# Designing a minibinder against a Bacteroidota NifU C-terminal domain-containing protein

The target was the NIF system FeS cluster assembly NifU C-terminal domain-containing protein from Bacteroidota.

Target sequence: MMNKQDIISKVEIGLNKVRPFLQSDGGDVRIVDLSEDGVLKLEFLGNCSSCSMSNMTFKSGIEENVLMEAPEINSIIVTNLTAN

Starting binder: SEREFERMLRRLVREGLLSPELAEMAREKYRRDVPVAERLAARARAAGEGPEAVAEPFVVFAMLMMLMVKNLIEAHRRAQAQQ

This is the structural model for those sequences.
Amino acid sequence: MMNKQDIISKVEIGLNKVRPFLQSDGGDVRIVDLSEDGVLKLEFLGNCSSCSMSNMTFKSGIEENVLMEAPEINSIIVTNLTAN
Amino acid sequence: SEREFERMLRRLVREGLLSPELAEMAREKYRRDVPVAERLAARARAAGEGPEAVAEPFVVFAMLMMLMVKNLIEAHRRAQAQQ
């Protein structure tokens, strides 16, 4: 696995593509952790932490854009996402 | 375009794949996000960035709208199964 900081920088590039649309809804996203196994943990912030439908859409959009920039990521978990 | 998106939403409601309430949520999100994409594209153009960077906000916008519609269709199907 590449240097953890290099991978996080690429993850942030992917997140920044989606973040303006999240912020339009009053939300945001932050990186919680990146494991040695390539598991990326994220947390949704702000207004829509309880809005499961919007959050599932944003999770999917984040996955697409983050994996495009940081293919080293094996899986993405949003720690505060309510499943439907 | 907004007209094409509206046509798609109306067809989905007519076919029972989406409720009118979910279609309204989709419509409102579309309207809220178009100016976001437009502002990002305008910023890229003002910074002298190339056509790919100017287009990128609209590509991301379109992707998010399609993912939203897909998820709303699924939510509607799930709600019908719980009746």

All structures and binding effects here were computed rather than measured, and they could be mistaken.

## F61D

The first candidate put aspartate in place of the binder's F61, which rested against target F21 from helix 3. The predicted verdict on F61D was a large loss. The model could not place this binder with any confidence, so there were no new contacts to read. Most likely, a short, charged side chain was a poor substitute for a ring beside the nonpolar face of F21. The starting design remained the incumbent.

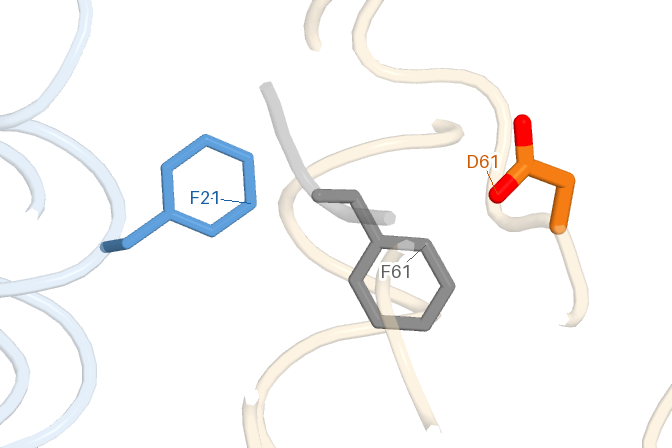
F61D overlaid on the incumbent's pose near target F21, with the old side chain in gray, the new one in orange and the target in blue. Dashes in these pictures mark polar contacts in a single prediction; the text goes by what most predictions agree on, which may be fewer bonds.

## F61S+L72Q

Binder F61 became serine, and L72, which leaned on target M53, became glutamine. With F61S+L72Q, the modelled complex seemed far more loosely bound, and the pair was dropped. No reliable pose emerged. Both mutations traded a hydrophobic contact for a polar group, so either could have been responsible, although the previous candidate cast suspicion on position 61.

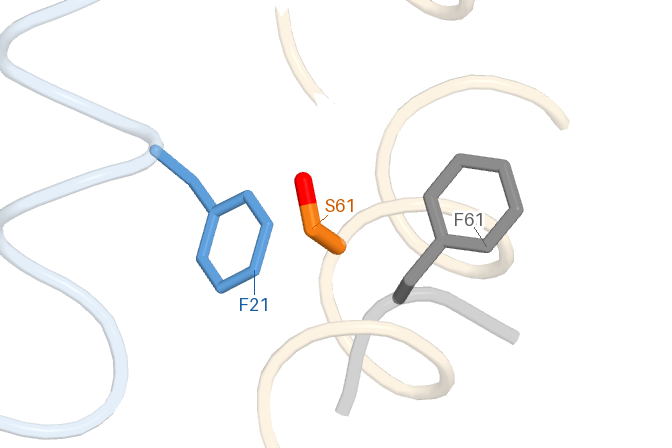
F61S beside target F21.

## R32Y+D33P+E56R+L67T

In the incumbent, binder R32 and E56 formed salt bridges with target D25 and K17, respectively. Binder D33 touched target F21 while sitting close to the like charge of D25, and binder L67 lay against target S60. R32Y+D33P+E56R+L67T was expected to lower affinity sharply and was set aside.

Its binding mode was uncertain. The set removed the charges needed for those salt bridges, turned a positive side chain toward target K17 and put proline into helix 2, any of which might have been costly.

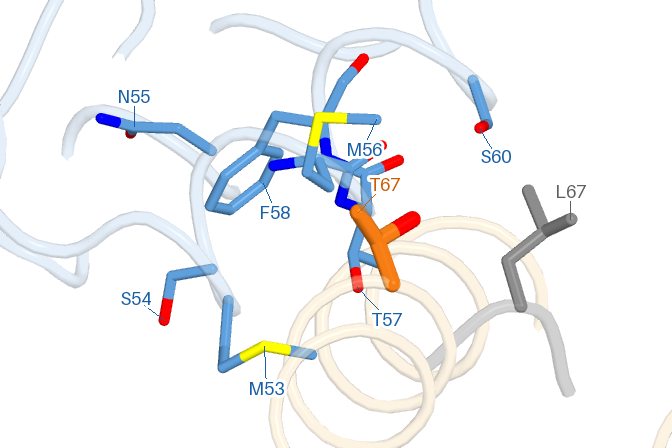
L67T overlaid on the incumbent's pose, with target residues M53 through F58 and S60.

## N71F

Binder N71, on helix 3, made a hydrogen bond to target T57. Binding was evaluated for N71F, which helped in the prediction, and this candidate became the incumbent.

The phenylalanine gave up the hydrogen bond but spread across target M53, M56, T57 and S60. Methionines have flexible, nonpolar side chains that mould well around a ring, and covering this patch was probably worth more than the polar contact it replaced.

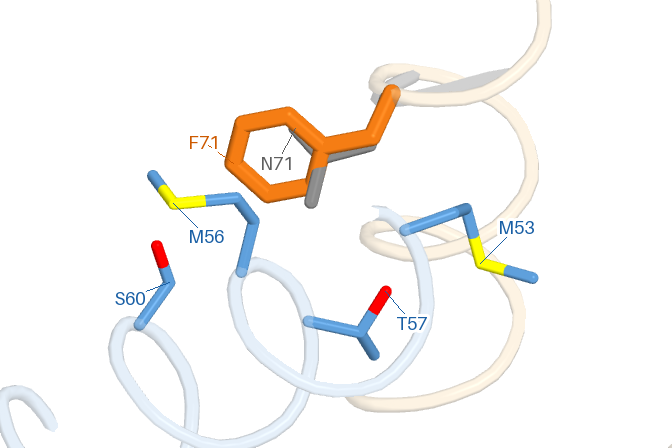
N71F among target M53, M56, T57 and S60.

## R32E+F61Y+L64V+F71N

These mutations reversed the charge of binder R32, the partner of target D25, and altered binder F61 and L64, both against target F21. They also returned F71 to asparagine. Once R32E+F61Y+L64V+F71N was in the sequence, predicted affinity was much lower, and the incumbent stood.

The model found no convincing placement. Glutamate would be expected to repel target D25 and asparagine to uncover the methionine patch, but their effects could not be separated from the changes around F21.

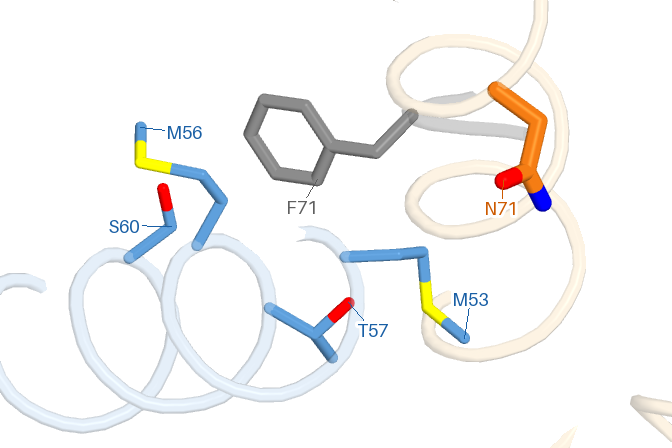
F71N overlaid on the incumbent's pose beside target M53, M56, T57 and S60.

## K29R+D33H+E38R+M68H

Binder K29 was salt-bridged to target D25, and binder D33 sat against target F21 with its charge near D25. Binder M68 only grazed target T57, and E38 had no lasting contact. Following K29R+D33H+E38R+M68H, predicted binding was enhanced, and the whole set was carried forward.

R29 kept the salt bridge, added a hydrogen bond to target S54 and lay against target F58. H33 stayed on F21 and now hydrogen-bonded to D25, while H68 hydrogen-bonded to T57. R38 remained out of contact. Replacing a repulsion beside D25 with a hydrogen bond is an appealing explanation, but no candidate isolated any of these gains.

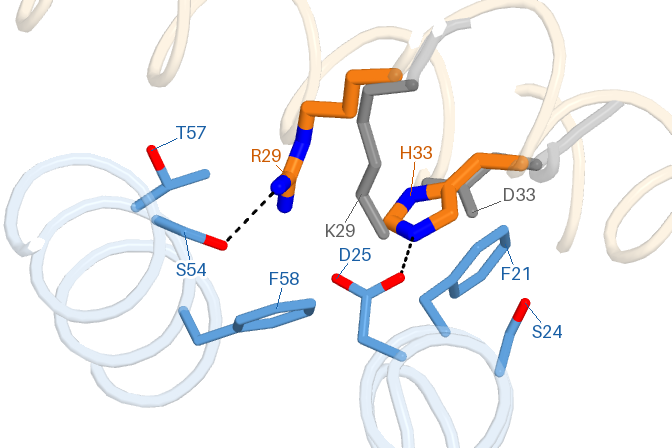
K29R and D33H with target F21, S24, D25, S54, T57 and F58.

## P57H+F71Y

Binder P57 brushed target F21, and in this incumbent binder F71 covered target M56, T57 and S60. The computed verdict on P57H+F71Y was neutral, so neither mutation was kept.

H57 was as marginal a contact as the proline. Y71 covered the same surface as the phenylalanine, with an added hydrogen bond to target S60. The ring appeared to be what mattered, perhaps because a new hydrogen bond must compete with those both partners already make to water.

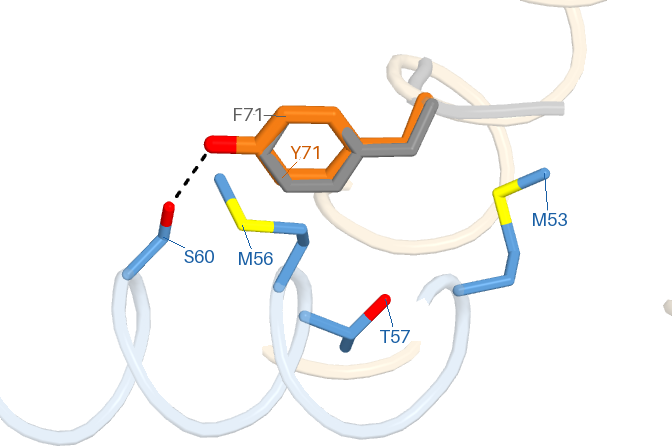
F71Y with target M53, M56, T57 and S60.

## R32H

This mutation changed only binder R32, the helix 2 residue salt-bridged to target D25. With R32H, the modelled complex seemed about as tightly bound, and arginine stayed.

Histidine hydrogen-bonded to D25 and to the backbone of target S24, while binder R29 lost its hold on target S54 and F58. A formal salt bridge was apparently dispensable here when another polar interaction took its place.

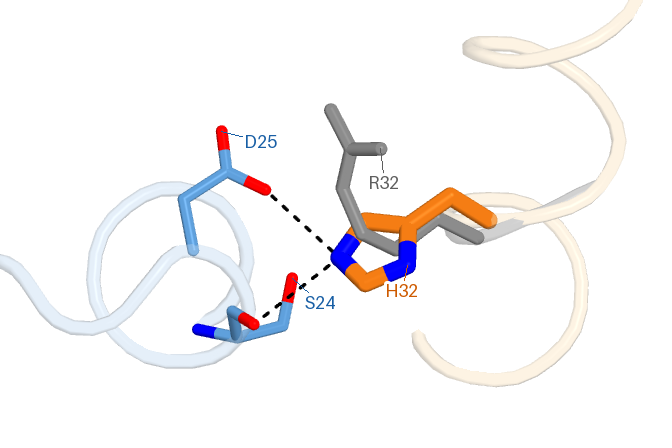
R32H beside target S24 and D25.

## R32K

Lysine was tried next in place of binder R32, opposite target D25. R32K was expected to leave affinity essentially intact, and the incumbent was retained.

K32 preserved the salt bridge and also laid its side chain against D25. Together with the histidine result, this suggested that position 32 needed a partner for the carboxylate without being particular about its shape.

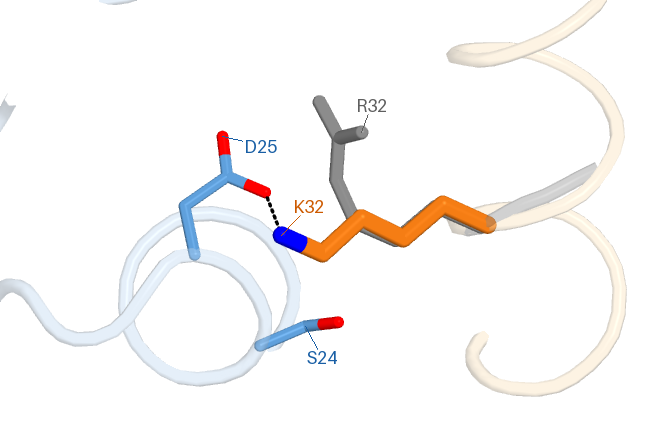
R32K beside target S24 and D25.

## H33R

Binder H33 both touched target F21 and hydrogen-bonded to target D25. Binding was evaluated for H33R, which hurt badly in the prediction, so histidine stayed.

Locally the arginine looked reasonable, keeping F21 and forming a salt bridge with D25. Elsewhere, however, binder R29 left target F58, H68 lost its hydrogen bond to target T57, and F71 came off target S60. A long cation beside binder R29 and R32 may have crowded the site and shifted the binder, with costs reaching as far as helix 3.

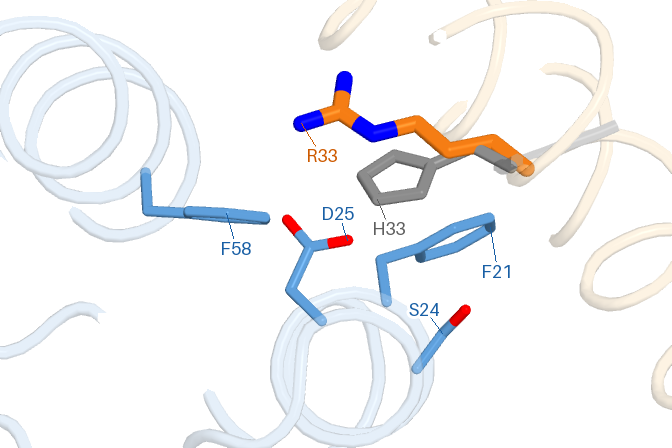
H33R with target F21, S24, D25 and F58.

## L67R

Binder L67 rested on target S60 from helix 3. Once L67R was in the sequence, computed affinity was lower, and the mutation was not adopted.

The arginine still touched S60 and reached target E64 for a salt bridge. Meanwhile, its neighbours H68 and F71 lost the hydrogen bond to target T57 and the contact with S60, respectively, and binder R29 switched its hydrogen bond from target S54 to T57. As with H33R, a new ion pair apparently failed to pay for the disturbance around it.

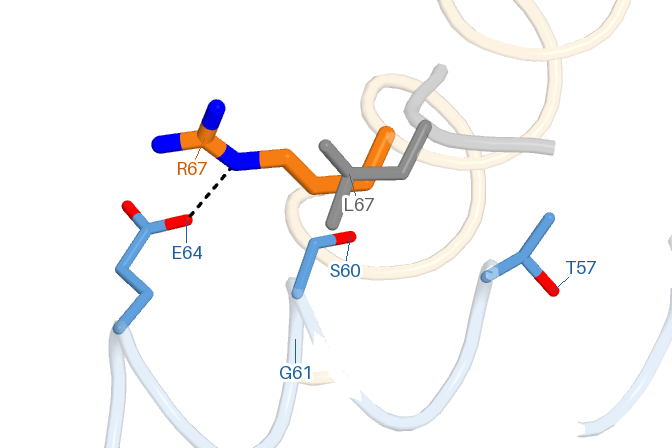
L67R with target T57, S60, G61 and E64.

## A26I+A62G

Neither binder A26, on helix 2, nor A62, on helix 3, had a persistent contact with the target. Following A26I+A62G, predicted binding was essentially unaltered, and both alanines stayed.

The replacements did not engage the target either. Binder H68 picked up a contact with target M53, but with no evident benefit.

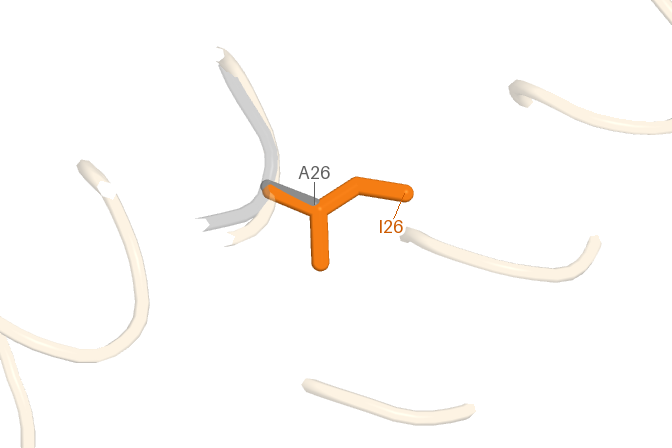
A26I, with no target residue near enough to be drawn.

## M25Q+L40Q

Both mutations introduced glutamine into helix 2. Binder M25 made no regular contact with the target, whereas L40 lay against target P20 and F21. The predicted verdict on M25Q+L40Q was a gain, and this candidate took over as the incumbent.

Q25 stayed clear of the target, and Q40 kept only P20. Binder H68 gained target M53, while binder L72 lost it and R29 lost target F58. These contacts did not explain the improvement, and it could not be assigned to either glutamine.

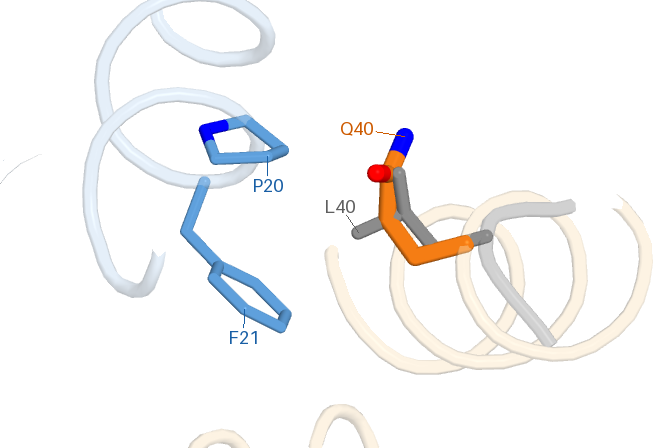
L40Q beside target P20 and F21.

## R32N+H33Y+V36L+F71R

Binder R32 and H33 both engaged target D25, with H33 also on target F21. Binder V36 touched target P20 and F21, and F71 covered the methionine patch. With R32N+H33Y+V36L+F71R, the modelled complex seemed much more loosely bound, and the set was discarded.

N32 fell out of contact and Y33 kept only F21, so neither served D25. L36 exchanged P20 for target S24. R71 touched target M53 and M56 and hydrogen-bonded to S60 but left T57, and binder H68 lost its packing against M53 and T57. Weakening both ends of the interface together probably accounted for the size of the loss.

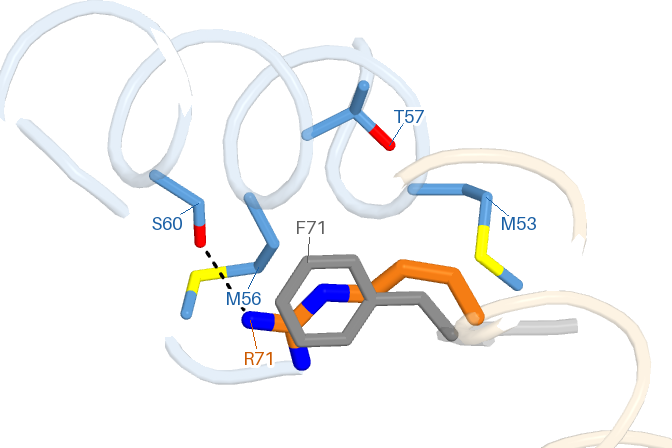
F71R with target M53, M56, T57 and S60.

## V60T+L67N+H68L+F71H

Along helix 3, binder V60 touched target K17 and F21, and L67 touched target S60. Binder H68 lay on target M53 and T57, hydrogen-bonding to the latter, and F71 spanned M53, M56, T57 and S60. V60T+L67N+H68L+F71H was expected to lower affinity and was not kept.

T60 traded K17 for target V18 while keeping F21, and N67 stayed on S60. L68 retained only a nonpolar contact with T57, and H71 reached only M56 and T57. Binder R29 again moved its hydrogen bond from target S54 to T57. Thinner coverage around M53 was a plausible cause, though no single mutation could be blamed.

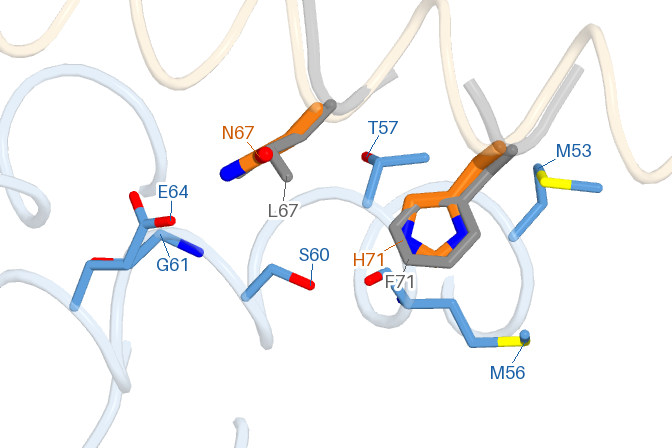
F71H and L67N with target M53, M56, T57, S60, G61 and E64.

## R32F+F61Y

This pair changed binder R32, salt-bridged to target D25, and binder F61, set against target F21. Binding was evaluated for R32F+F61Y, which did severe harm in the prediction, leaving the incumbent in place.

F32 settled on target S24 and offered D25 nothing, unlike the histidine and lysine tolerated earlier. Y61 still touched F21, and binder H68 lost its packing against target T57. The missing salt bridge was the obvious suspect, but the tyrosine could not be cleared.

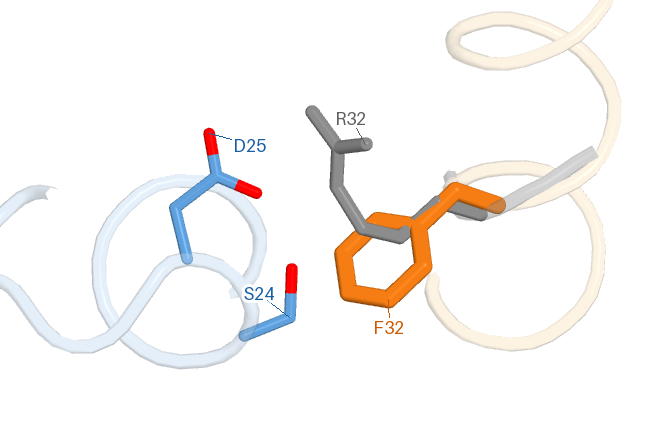
R32F beside target S24 and D25.

## R29Y+V36P+L64D+F71I

In the incumbent, binder R29 hydrogen-bonded to target S54, V36 sat on target P20 and F21, L64 touched target F21 and T57, and F71 covered the methionine patch. Once R29Y+V36P+L64D+F71I was in the sequence, predicted affinity was far lower, and none of it was carried forward.

No trustworthy pose was obtained. Proline could have distorted helix 2, and aspartate would have brought a charge against F21, so the result said little about tyrosine or isoleucine individually.

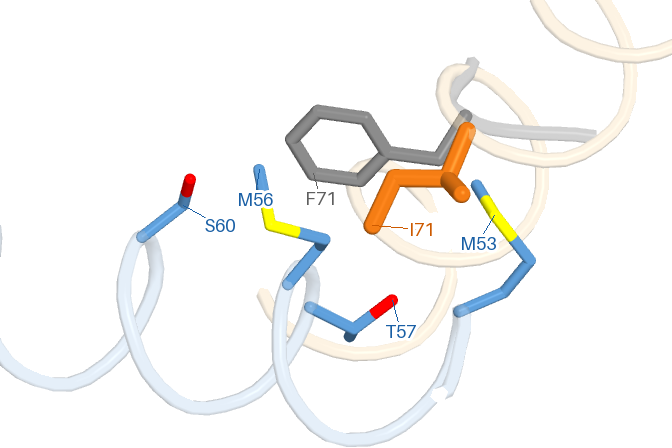
F71I overlaid on the incumbent's pose with target M53, M56, T57 and S60.

## H33W+E56Q+F61I+F71Q

Binder H33 and F61 both contacted target F21, and H33 also hydrogen-bonded to target D25. Binder E56 was salt-bridged to target K17, and F71 stretched from target M53 to S60. Following H33W+E56Q+F61I+F71Q, predicted binding was reduced, and the incumbent held.

W33 touched F21 and target F58 but made no bond to D25. Q56 stayed against K17 without the salt bridge, and I61 kept F21. Q71 reached only M53, which binder L72 also regained. The lost polar pairings and the smaller footprint at position 71 may all have contributed.

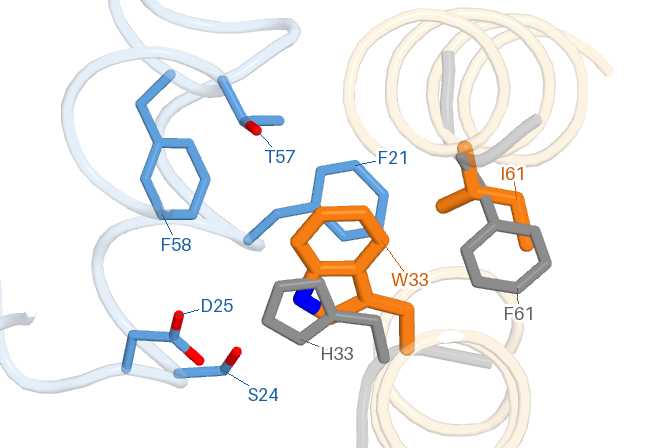
H33W and F61I with target F21, S24, D25, T57 and F58.

## F61Y

Here tyrosine replaced binder F61, against target F21, with nothing else changed. The computed verdict on F61Y was a large loss, and phenylalanine stayed.

Y61 still touched F21, so the contacts alone did not account for the result. The added hydroxyl may have been forced into a tight, nonpolar space with no partner. That would fit the large predicted losses in every candidate with a polar group here, and it meant that F61Y might have been enough to sink the earlier combinations containing it.

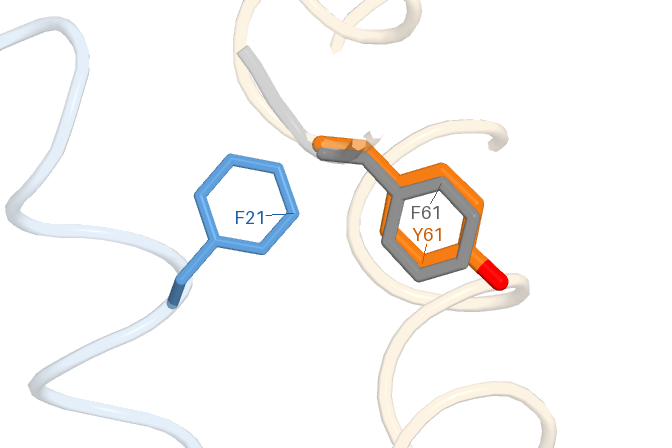
F61Y beside target F21.

## The final design

The best design was the incumbent established by M25Q+L40Q, carrying M25Q+K29R+D33H+E38R+L40Q+M68H+N71F relative to the start. It was predicted to bind far better than the starting binder, and its interface was modelled with confidence.

Final binder: SEREFERMLRRLVREGLLSPELAEQARERYRRHVPVARRQAARARAAGEGPEAVAEPFVVFAMLMMLHVKFLIEAHRRAQAQQ

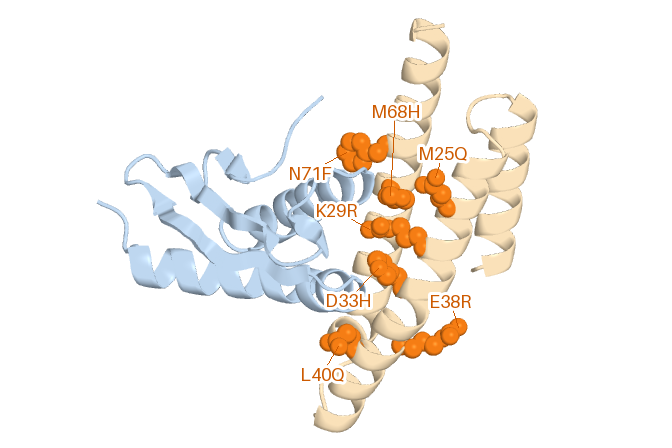
The final complex, with the target in pale blue, the binder in pale orange and the side chains that differ from the start as orange spheres.

## What this target wants from a binder

The predictions favored a largely nonpolar surround for target F21, supplied by binder V36, A37, V60, F61 and L64 together with the ring of H33. Position 61 appeared especially demanding, with even tyrosine a poor substitute for phenylalanine. At target M53, M56, T57 and S60, they favored an aromatic ring at binder position 71, either phenylalanine or apparently tyrosine, flanked by L67 and H68.

Target D25 was best served by arginine, lysine or histidine at binder position 32 and by a compact hydrogen-bond donor, histidine, at 33. The final design also paired binder R29 with target S54, E56 with target K17 and Q40 with target P20, although none of these was tested alone.

The predictions argued against polar groups at binder position 61 and against arginine at 33 or 67, where new salt bridges came at the expense of existing contacts. Less directly, since the evidence came from combined mutations, they also discouraged leaving target D25 without partners, giving up the phenyl ring at binder position 71 and putting proline within helix 2.